The target is an Immunity protein 35 domain-containing protein from Acinetobacter gyllenbergii, and the stretch used here may be only one domain of it. Immunity proteins, as a class, protect bacteria from toxins. The target chain reads: MKNISLDTAKEIIETKLTKISKESGEKCVIASIHELKDDRWIFGYNTEAFIKYNKISHCLAGNIPFFVSKTGELRHLTNDEYNSFLKKEN

The binder is a nanobody of 114 residues, and the running best at the outset is this sequence: QVQLVESGGGLVQAEGSLRLSCLVSGDGFFAFNQGWYRQAPGKQREFVARILFFPNIKYADSVRGRFTISKDNSKKTLYLQMGSLQPEDTAVYYCRLKGKNSYWGQGTQVTVSS

In silico complex, binder last:
Amino acid sequence: MKNISLDTAKEIIETKLTKISKESGEKCVIASIHELKDDRWIFGYNTEAFIKYNKISHCLAGNIPFFVSKTGELRHLTNDEYNSFLKKEN
Amino acid sequence: QVQLVESGGGLVQAEGSLRLSCLVSGDGFFAFNQGWYRQAPGKQREFVARILFFPNIKYADSVRGRFTISKDNSKKTLYLQMGSLQPEDTAVYYCRLKGKNSYWGQGTQVTVSS
């Protein structure tokens, strides 16, 4: 079974964010990428207005990051996973 | 290639303020962990503050309430606003980006006189 590249993982996320952007009417972009062991990733996202142009009023809350598996499965982190990650990461 | 350039350090009297800047060049744009560390003479490098997953922020207990981390993505610059400075804050301050690898700046000296 072949692991996907970071570029492929980014493409998966960007496709998902395009859908989210259309549904919400607010353009969303990748805000951060965290590479885990074995070619797994956590992607943070927020609005383009906030990320690129510092429009603080457009900063999302409740935008739980996405997890992408080494074979390209996409899901949100659970709240427990997210909170555990924040607690451990310096 | 990722390069980090700190600036804004210097000599300041106790209770004073400084703002440190870290200009990021290259592929550091997507680093998930962006932060500041410091190293005082004879001590190990220690954590000061970091931003994850905009806008999740964490501070070391020793600086909470006195220091503020922020960033301006359009200028590719990470900031540390330091207030109520004490002699114990004297150190070389380093910015750090952590993505696939960790990248460090060369540091900027902050000296707080009593």
């Amino acid at each position: 079974m072949k692991n996907i590249s970071l570029d492929t993982a980014k493409e998966i996320i960007e496709t998902k964010l395009t859908k989210i952007s259309k549904e919400s009417g607010e353009k969303c972009v990748i805000a951060s990428i965290h590479e885990l062991k074995d070619d797994r990733w956590i992607f943070g996202y927020n609005t383009e207005a906030f990320i690129k142009y510092n429009k603080i009023s457009h900063c999302l809350a409740g935008n739980i990051p996405f997890f992408v598996s080494k074979t390209g499965e996409l899901r949100h982190l659970t709240n427990d996973e997210y909170n555990s990650f924040l607690k451990k990461e310096n | 290639q990722v390069q980090l350039v700190e600036s804004g350090g210097g000599l300041v009297q106790a209770e004073g303020s400084l703002r440190l800047s870290c200009l990021v060049s290259g592929d550091g744009f997507f680093a998930f962990n962006q932060g500041w560390y410091r190293q005082a003479p004879g001590k190990q490098r220690e954590f000061v503050a970091r931003i994850l997953f905009f806008p999740n922020i964490k501070y070391a207990d020793s600086v909470r309430g006195r220091f503020t981390i922020s960033k301006d993505n359009s200028k590719k610059t990470l900031y540390l606003q330091m207030g109520s400075l004490q002699p114990e804050d004297t150190a070389v301050y380093y910015c750090r980006l952590k993505g696939k690898n960790s990248y460090w700046g060369q540091g900027t000296q902050v000296t707080v006189s009593s």

Both chains are numbered sequentially from their first residue, so the nanobody numbers are not those of a standard antibody scheme. What we call binding here is computed, not measured, and so are the structures.

The site combines a β-strand region around target S32, H34, E35 and G44 with the C-terminal end, where F85 and L86 offer greasy surface and E89 and N90 offer polar groups. In the starting model, binder F32 and L52 pack against F85 and E89, while F53 reaches S32, G44, P65 and F85. Binder N33, R50 and K58 hydrogen-bond around the C-terminal end. K98 forms a salt bridge with E89, and K100 packs on E35.

## Round 1: K58H

What is modeled in this case is K58H, and it appears to impair predicted binding to the target. The running best stays as it is. K58 sits in CDR2, where its side chain hydrogen-bonds to target N90. With histidine, the model no longer places the residue reliably, so no replacement contact can be read. A likely reason is that histidine is shorter than lysine and carries its positive charge less dependably.

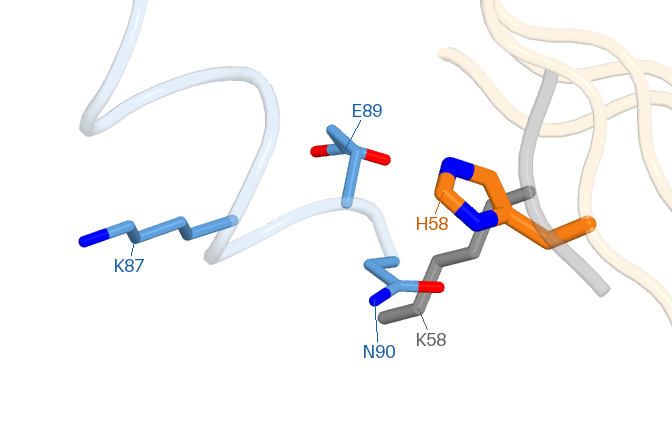
Close-up of K58H near target K87, E89 and N90, with the old side chain in gray, the new one in orange and the target's residues in blue. In every panel, a dashed line is a polar contact in that particular model; only those that persist from model to model count as bonds in the text.

## Round 2: L52Y

With the running best as the baseline, L52Y lowers the predicted affinity for the target, and it is not kept. Binder L52, also in CDR2, packs on target F85 and E89. Tyrosine at this position has no trustworthy placement in the model. It is bulkier than leucine and adds a polar hydroxyl, which may suit this mostly greasy contact poorly.

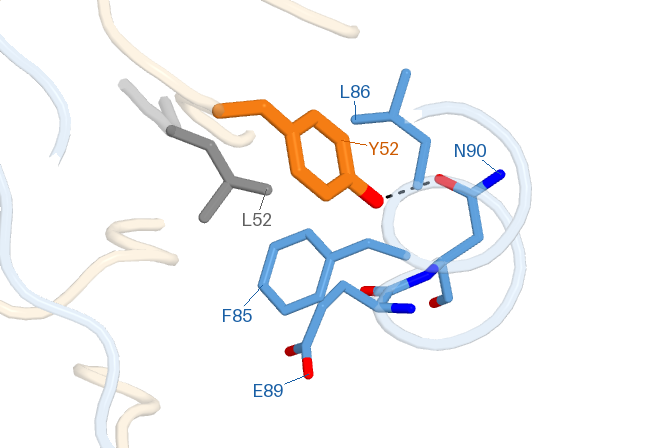
Close-up of L52Y near target F85, L86, E89 and N90.

## Round 3: F30L

Quick pass on F30L: it seems to help binding, and the predicted gain is large. The swap becomes part of the running best. F30 lies in CDR1 and only grazes target S32 and I33. L30 packs on target A31, and its backbone pairs with the backbone of I33. Elsewhere, binder L52 adds a contact with target L86. The smaller, more flexible leucine may simply fit here better than a bulky aromatic ring.

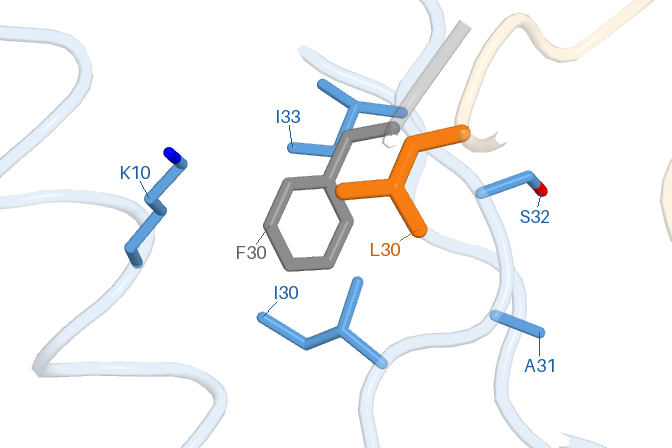
Close-up of F30L near target K10, I30, A31, S32 and I33.

## Round 4: L52I

What is modeled in this case is L52I, and it appears to enhance predicted binding to the target. It is carried forward. The leucine packs on target F85, L86 and E89; isoleucine keeps L86 and E89 but loses F85. Further out, binder F54 gains C59, D72 gains a hydrogen bond to N54 and S74 packs on Y53, while P55 loses C59 and K58 loses a hydrogen bond to the backbone of K87. The swap keeps the side chain greasy and similar in size, but this mixed balance of contacts does not clearly explain the gain.

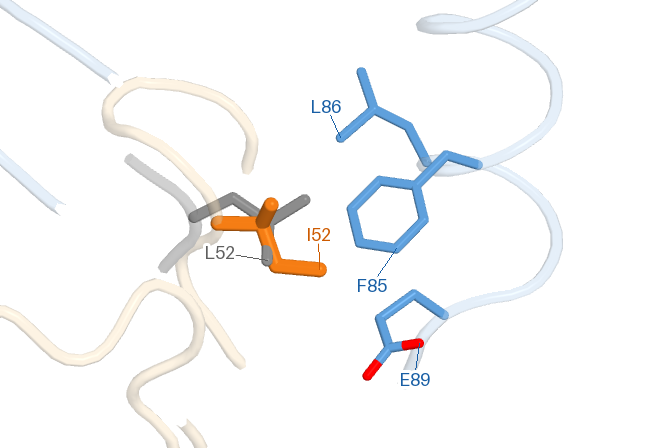
Close-up of L52I near target F85, L86 and E89.

## Round 5: L30S+P55I

With the running best as the baseline, L30S+P55I raises the predicted affinity for the target, and both swaps are kept. In CDR1, S30 gives up leucine's packing on target A31 and its backbone pairing with I33, leaving only light contact. In CDR2, P55 has no steady contact, whereas I55 packs on target F50. Binder K58 also recovers its hydrogen bond to the backbone of K87, though F53 loses F85. The new greasy contact at 55 is a plausible source of the gain, but the pair was tried together, so neither swap can be credited alone.

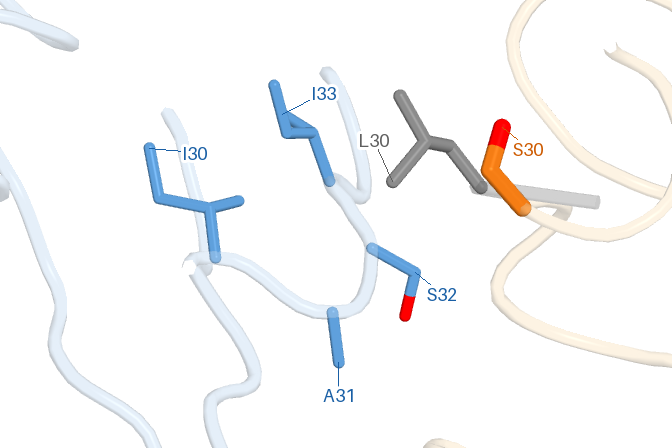
Close-up of the L30S part of the pair near target I30, A31, S32 and I33.

## Round 6: K58D

Quick pass on K58D: it seems to hurt binding, with a large predicted loss. The running best is unchanged. K58 now hydrogen-bonds to both target N90 and the backbone of K87. With aspartate the model gives no dependable placement. The swap replaces a long positive side chain with a short negative one, and target E89 is close by, so charge repulsion is a reasonable guess.

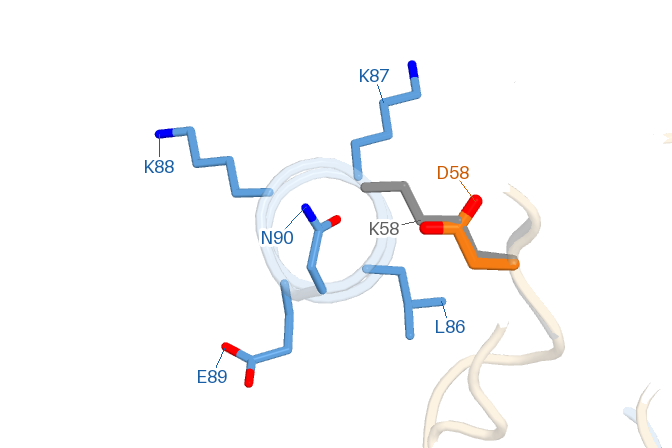
Close-up of K58D, laid onto the earlier design's pose, near target L86, K87, K88, E89 and N90.

## Round 7: R50T

What is modeled in this case is R50T, and it appears to impair predicted binding by a wide margin. It is dropped. R50, in CDR2, hydrogen-bonds through its side chain to the backbone of target L86 and E89 and also packs on N90. T50 keeps only the N90 packing. Binder K58 picks up a hydrogen bond to the backbone of L86, but I52 loses F85 and I55 loses F50. Threonine is probably too short to stand in for arginine's long, charged side chain.

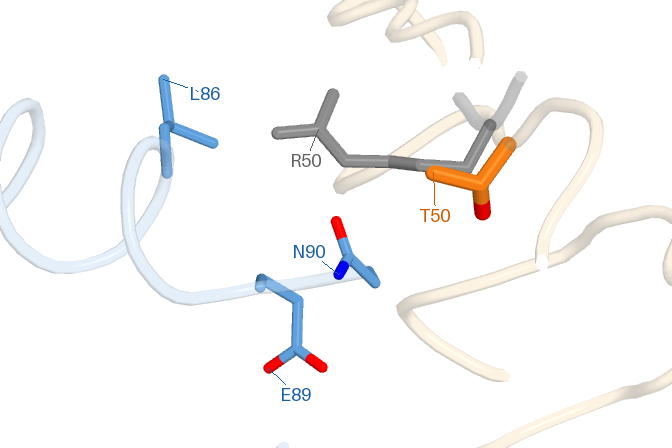
Close-up of R50T near target L86, E89 and N90.

## Round 8: I55Y

With the running best as the baseline, I55Y sharply lowers the predicted affinity for the target, so I55 stays. The isoleucine packs on target F50; tyrosine leaves F50 and packs on A61 instead. Nearby, binder F54 gains S32 while F53 loses it. Tyrosine's larger ring and polar hydroxyl may not fit the greasy spot that isoleucine fills.

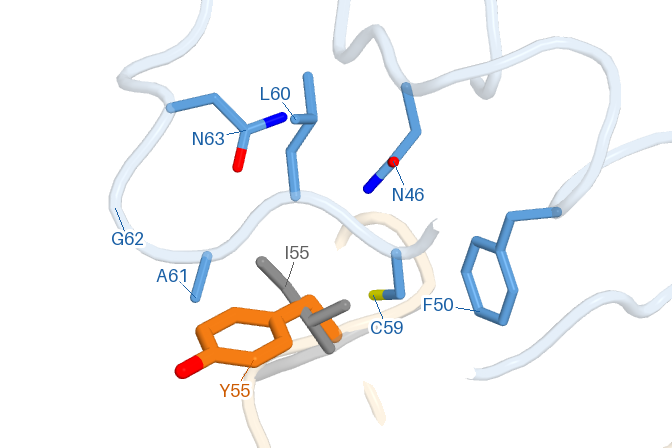
Close-up of I55Y near target N46, F50, C59, L60, A61, G62 and N63.

## Round 9: F32W

Quick pass on F32W: it seems to hurt binding, again with a large predicted loss. The running best holds. F32 sits in CDR1 and packs on target H34, F85 and E89, linking the strand to the C-terminal end. The model does not place W32 with confidence. Tryptophan is also aromatic but bigger, so a lack of room is the likeliest explanation.

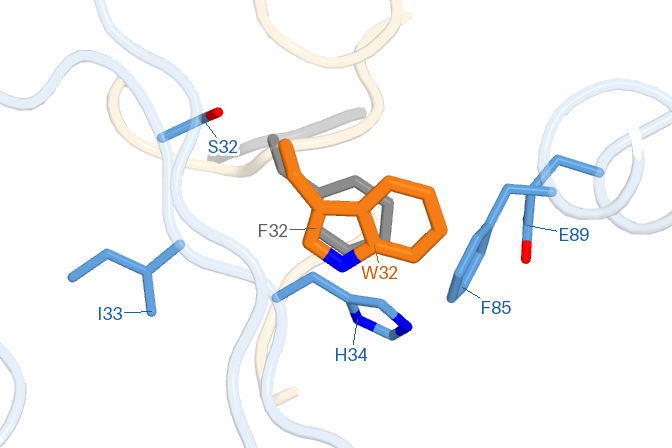
Close-up of F32W near target S32, I33, H34, F85 and E89.

## Round 10: F32L

What is modeled in this case is F32L, and it appears to impair predicted binding severely. F32 is retained. The contacts at stake are the same three, with target H34, F85 and E89, and leucine at this position has no settled placement either. Leucine is greasy but smaller and lacks the ring, so it probably fills the space less well and offers no aromatic surface to F85.

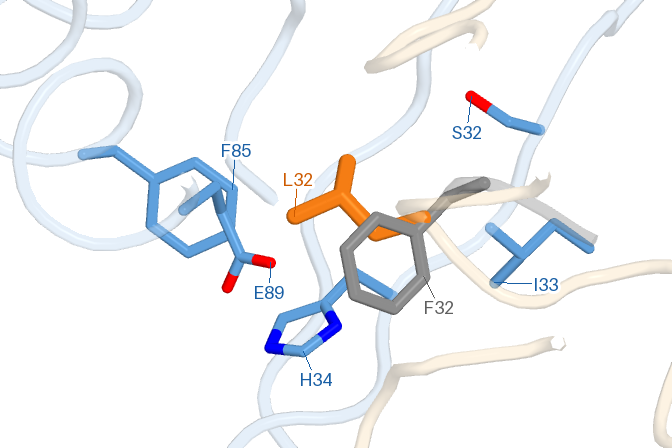
Close-up of F32L near target S32, I33, H34, F85 and E89.

## Round 11: K58E

With the running best as the baseline, K58E greatly lowers the predicted affinity for the target, and K58 remains. The lysine's hydrogen bonds to target N90 and the backbone of K87 are again at risk, and E58 cannot be placed reliably. Glutamate is longer than aspartate but still negative, which suggests that the reversed charge matters here and not just a shorter reach.

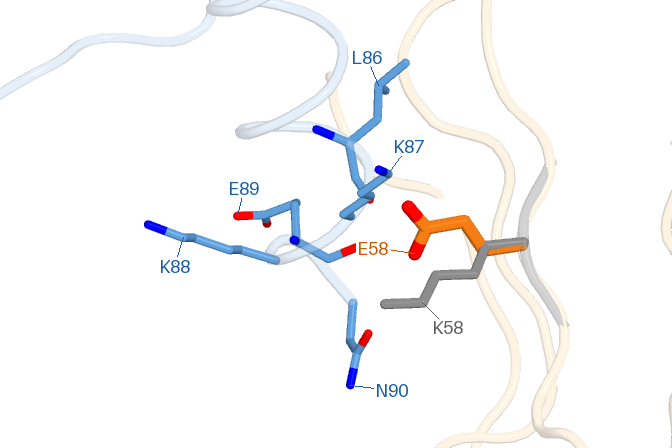
Close-up of K58E, laid onto the earlier design's pose, near target L86, K87, K88, E89 and N90.

## Round 12: R50A+I52F

Quick pass on R50A+I52F: together they seem to hurt binding, and the predicted loss is large. Neither is kept. R50 supplies hydrogen bonds to the backbone of target L86 and E89, while I52 packs on F85, L86 and E89. Neither new side chain has a confident placement. Alanine cannot make arginine's side-chain hydrogen bonds, which may account for part of the loss, but the pair does not show how much comes from each swap.

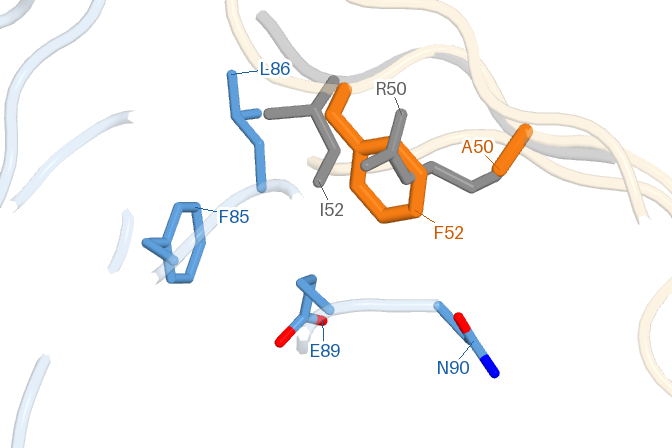
Close-up of R50A+I52F, laid onto the earlier design's pose, near target F85, L86, E89 and N90.

## Round 13: F53Y

What is modeled in this case is F53Y, and it appears to impair predicted binding strongly. F53 stays in the running best. This CDR2 residue packs on target S32, I42, G44, P65 and Y82. Y53 keeps most of that packing, loses S32, and gains F85 and a hydrogen bond to H34. On contacts alone this looks no worse, so they do not explain the drop. The cost of putting a polar hydroxyl into a largely greasy pocket is one possibility.

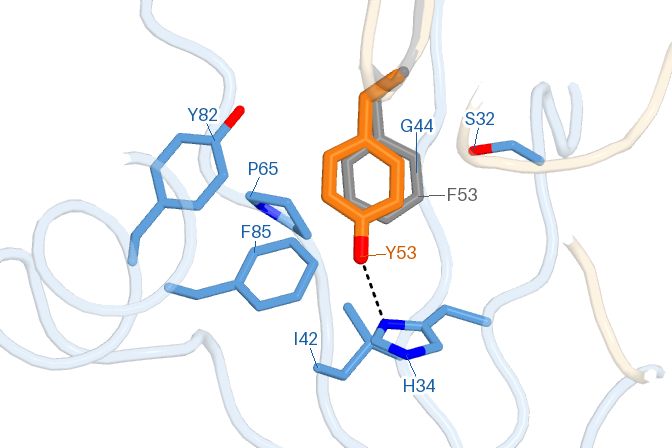
Close-up of F53Y near target S32, H34, I42, G44, P65, Y82 and F85.

## Round 14: N56V

With the running best as the baseline, N56V lowers the predicted affinity for the target by a large amount, and it is set aside. N56, in CDR2, hydrogen-bonds to target Y82 and packs on L86. V56 has no reliable placement. Valine's side chain cannot form hydrogen bonds, so losing the link to Y82 is a plausible cause.

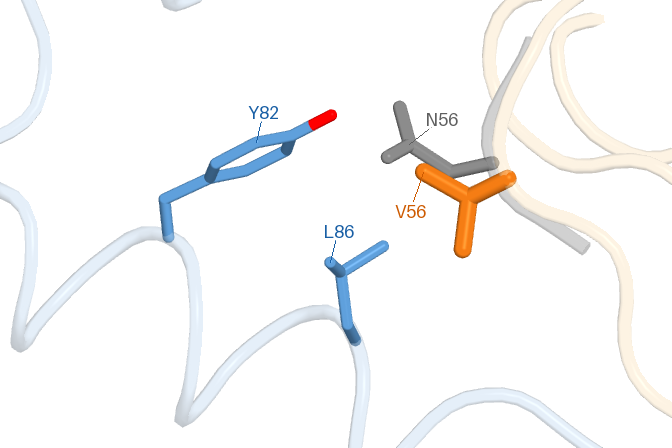
Close-up of N56V near target Y82 and L86.

## Round 15: S30F+K58T

Quick pass on S30F+K58T: the pair seems to hurt binding, with a large predicted loss. The running best is unchanged. F30 packs on target A31 and pairs with I33 through the backbone, which is more contact than S30 makes. T58 keeps a hydrogen bond to N90 but loses the one to the backbone of K87. Binder N33 also loses its hydrogen bond to the backbone of N90, and I55 loses F50. Threonine's short, uncharged side chain may be part of the problem, though the two effects cannot be separated.

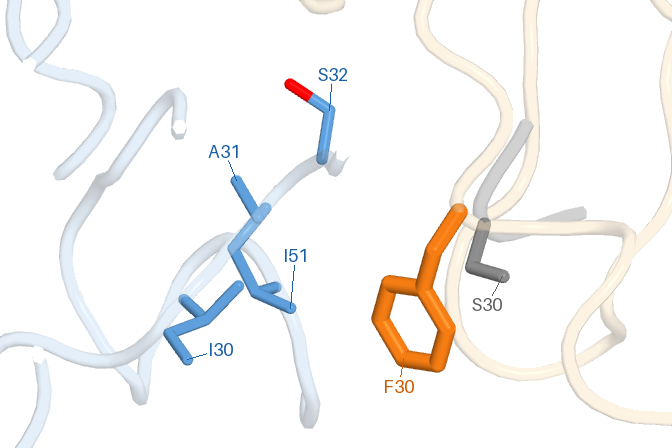
Close-up of the S30F part of the pair near target I30, A31, S32 and I51.

## Round 16: S30R+F32I

What is modeled in this case is S30R+F32I, and it appears to impair predicted binding heavily. Both swaps are dropped. R30 only skims the target around A31 and I51, much as S30 does. I32 still packs on target H34 and F85 but loses E89. Losing the aromatic ring at 32 is a likely contributor, but the pair leaves the share of each swap open.

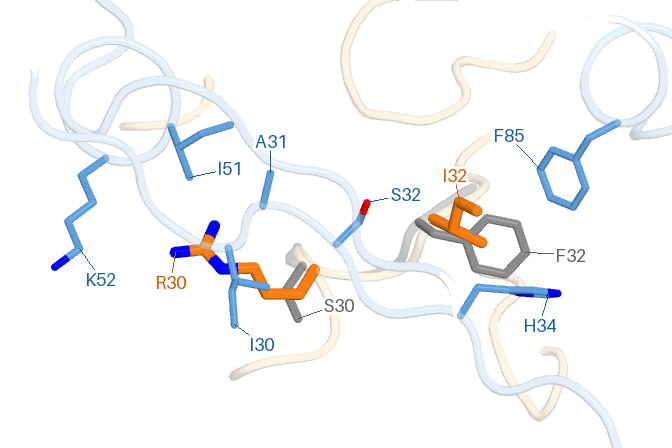
Close-up of S30R+F32I near target I30, A31, S32, H34, I51, K52 and F85.

## Round 17: G99S

With the running best as the baseline, G99S raises the predicted affinity for the target, and it is carried forward. Position 99 is in CDR3, between K98 and K100. Neither glycine nor serine makes a steady contact with the target, so the contacts do not explain the gain. Serine is less flexible than glycine, and a steadier loop is possible, but nothing here shows it.

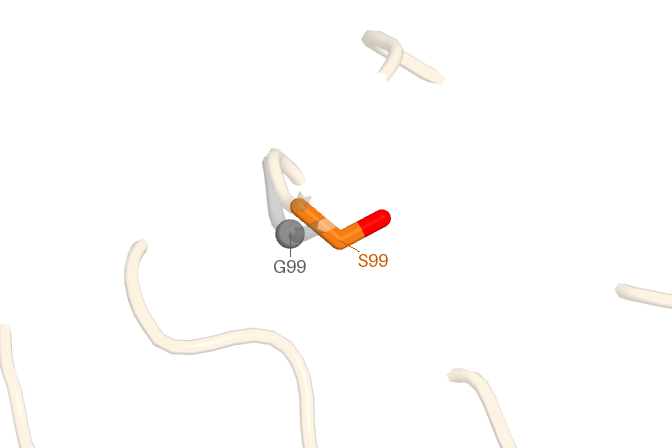
Close-up of G99S, with no target residue close enough to be drawn.

## Round 18: G28A

Quick pass on G28A: it seems binding-neutral by prediction, and the running best stays as it is. Position 28 is in CDR1, and neither glycine nor alanine touches the target steadily. A small swap away from the interface would be expected to matter little.

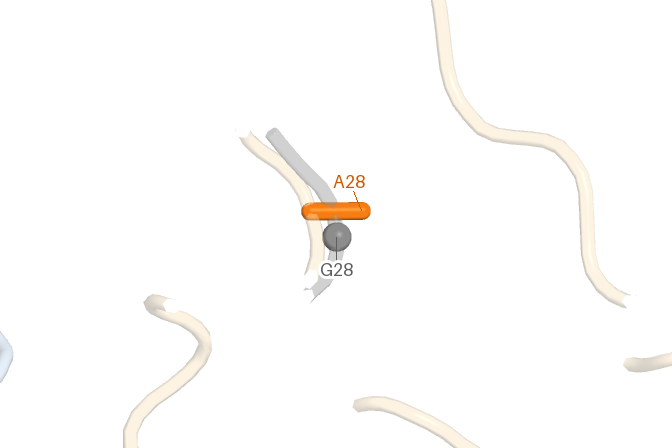
Close-up of G28A, with no target residue close enough to be drawn.

## Where the design ends up

The overall best is the design from round 17, which differs from the start by F30S+L52I+P55I+G99S and has a far stronger predicted standing. Its sequence is: QVQLVESGGGLVQAEGSLRLSCLVSGDGFSAFNQGWYRQAPGKQREFVARIIFFINIKYADSVRGRFTISKDNSKKTLYLQMGSLQPEDTAVYYCRLKSKNSYWGQGTQVTVSS

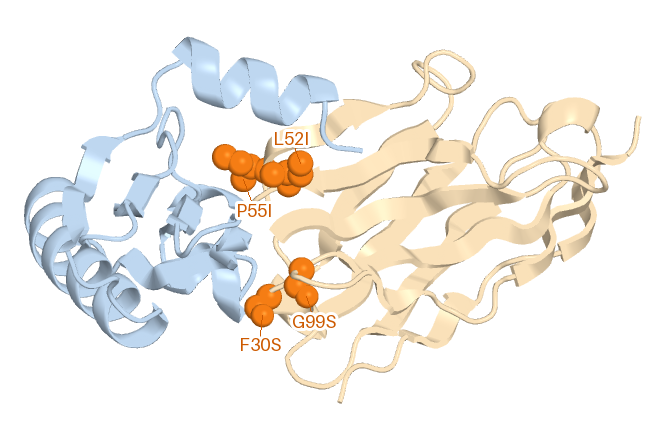
The whole final complex, with the target in pale blue, the binder in pale orange and the side chains that differ from the start as orange spheres.

## What this target wants from a binder

The predictions favor a greasy center ringed by specific polar contacts. Position 32 wants phenylalanine against target H34, F85 and E89: both the larger tryptophan and the smaller leucine fare much worse, and isoleucine fails in a pair. Position 53 also wants phenylalanine, since even tyrosine's added hydroxyl is costly. Position 52 favors a compact greasy side chain, with isoleucine ahead of leucine and tyrosine worse; phenylalanine was tried only alongside R50A. At 55, isoleucine against target F50 looks good and tyrosine does not, though isoleucine arrived together with L30S.

Around the C-terminal end, keep long, positive side chains at 50 and 58. Arginine at 50 reaches the backbone of target L86 and E89, and threonine there loses that link. Lysine at 58 serves N90 and the backbone of K87; histidine is worse, and the acids aspartate and glutamate are much worse. Asparagine at 56 should keep its hydrogen bond to target Y82. In the final model, K98 and K100 form salt bridges with E89 and E35; neither was varied, so their value is inferred from contacts alone.

Position 30 seems to prefer something smaller than phenylalanine. Leucine shows this on its own, while the evidence for serine comes only from a pair. Serine at 99 helps for reasons the contacts do not reveal, and position 28 tolerates alanine. The main things to avoid are negative charge at 58, short side chains at 50, and changes of size or polarity at the central phenylalanines.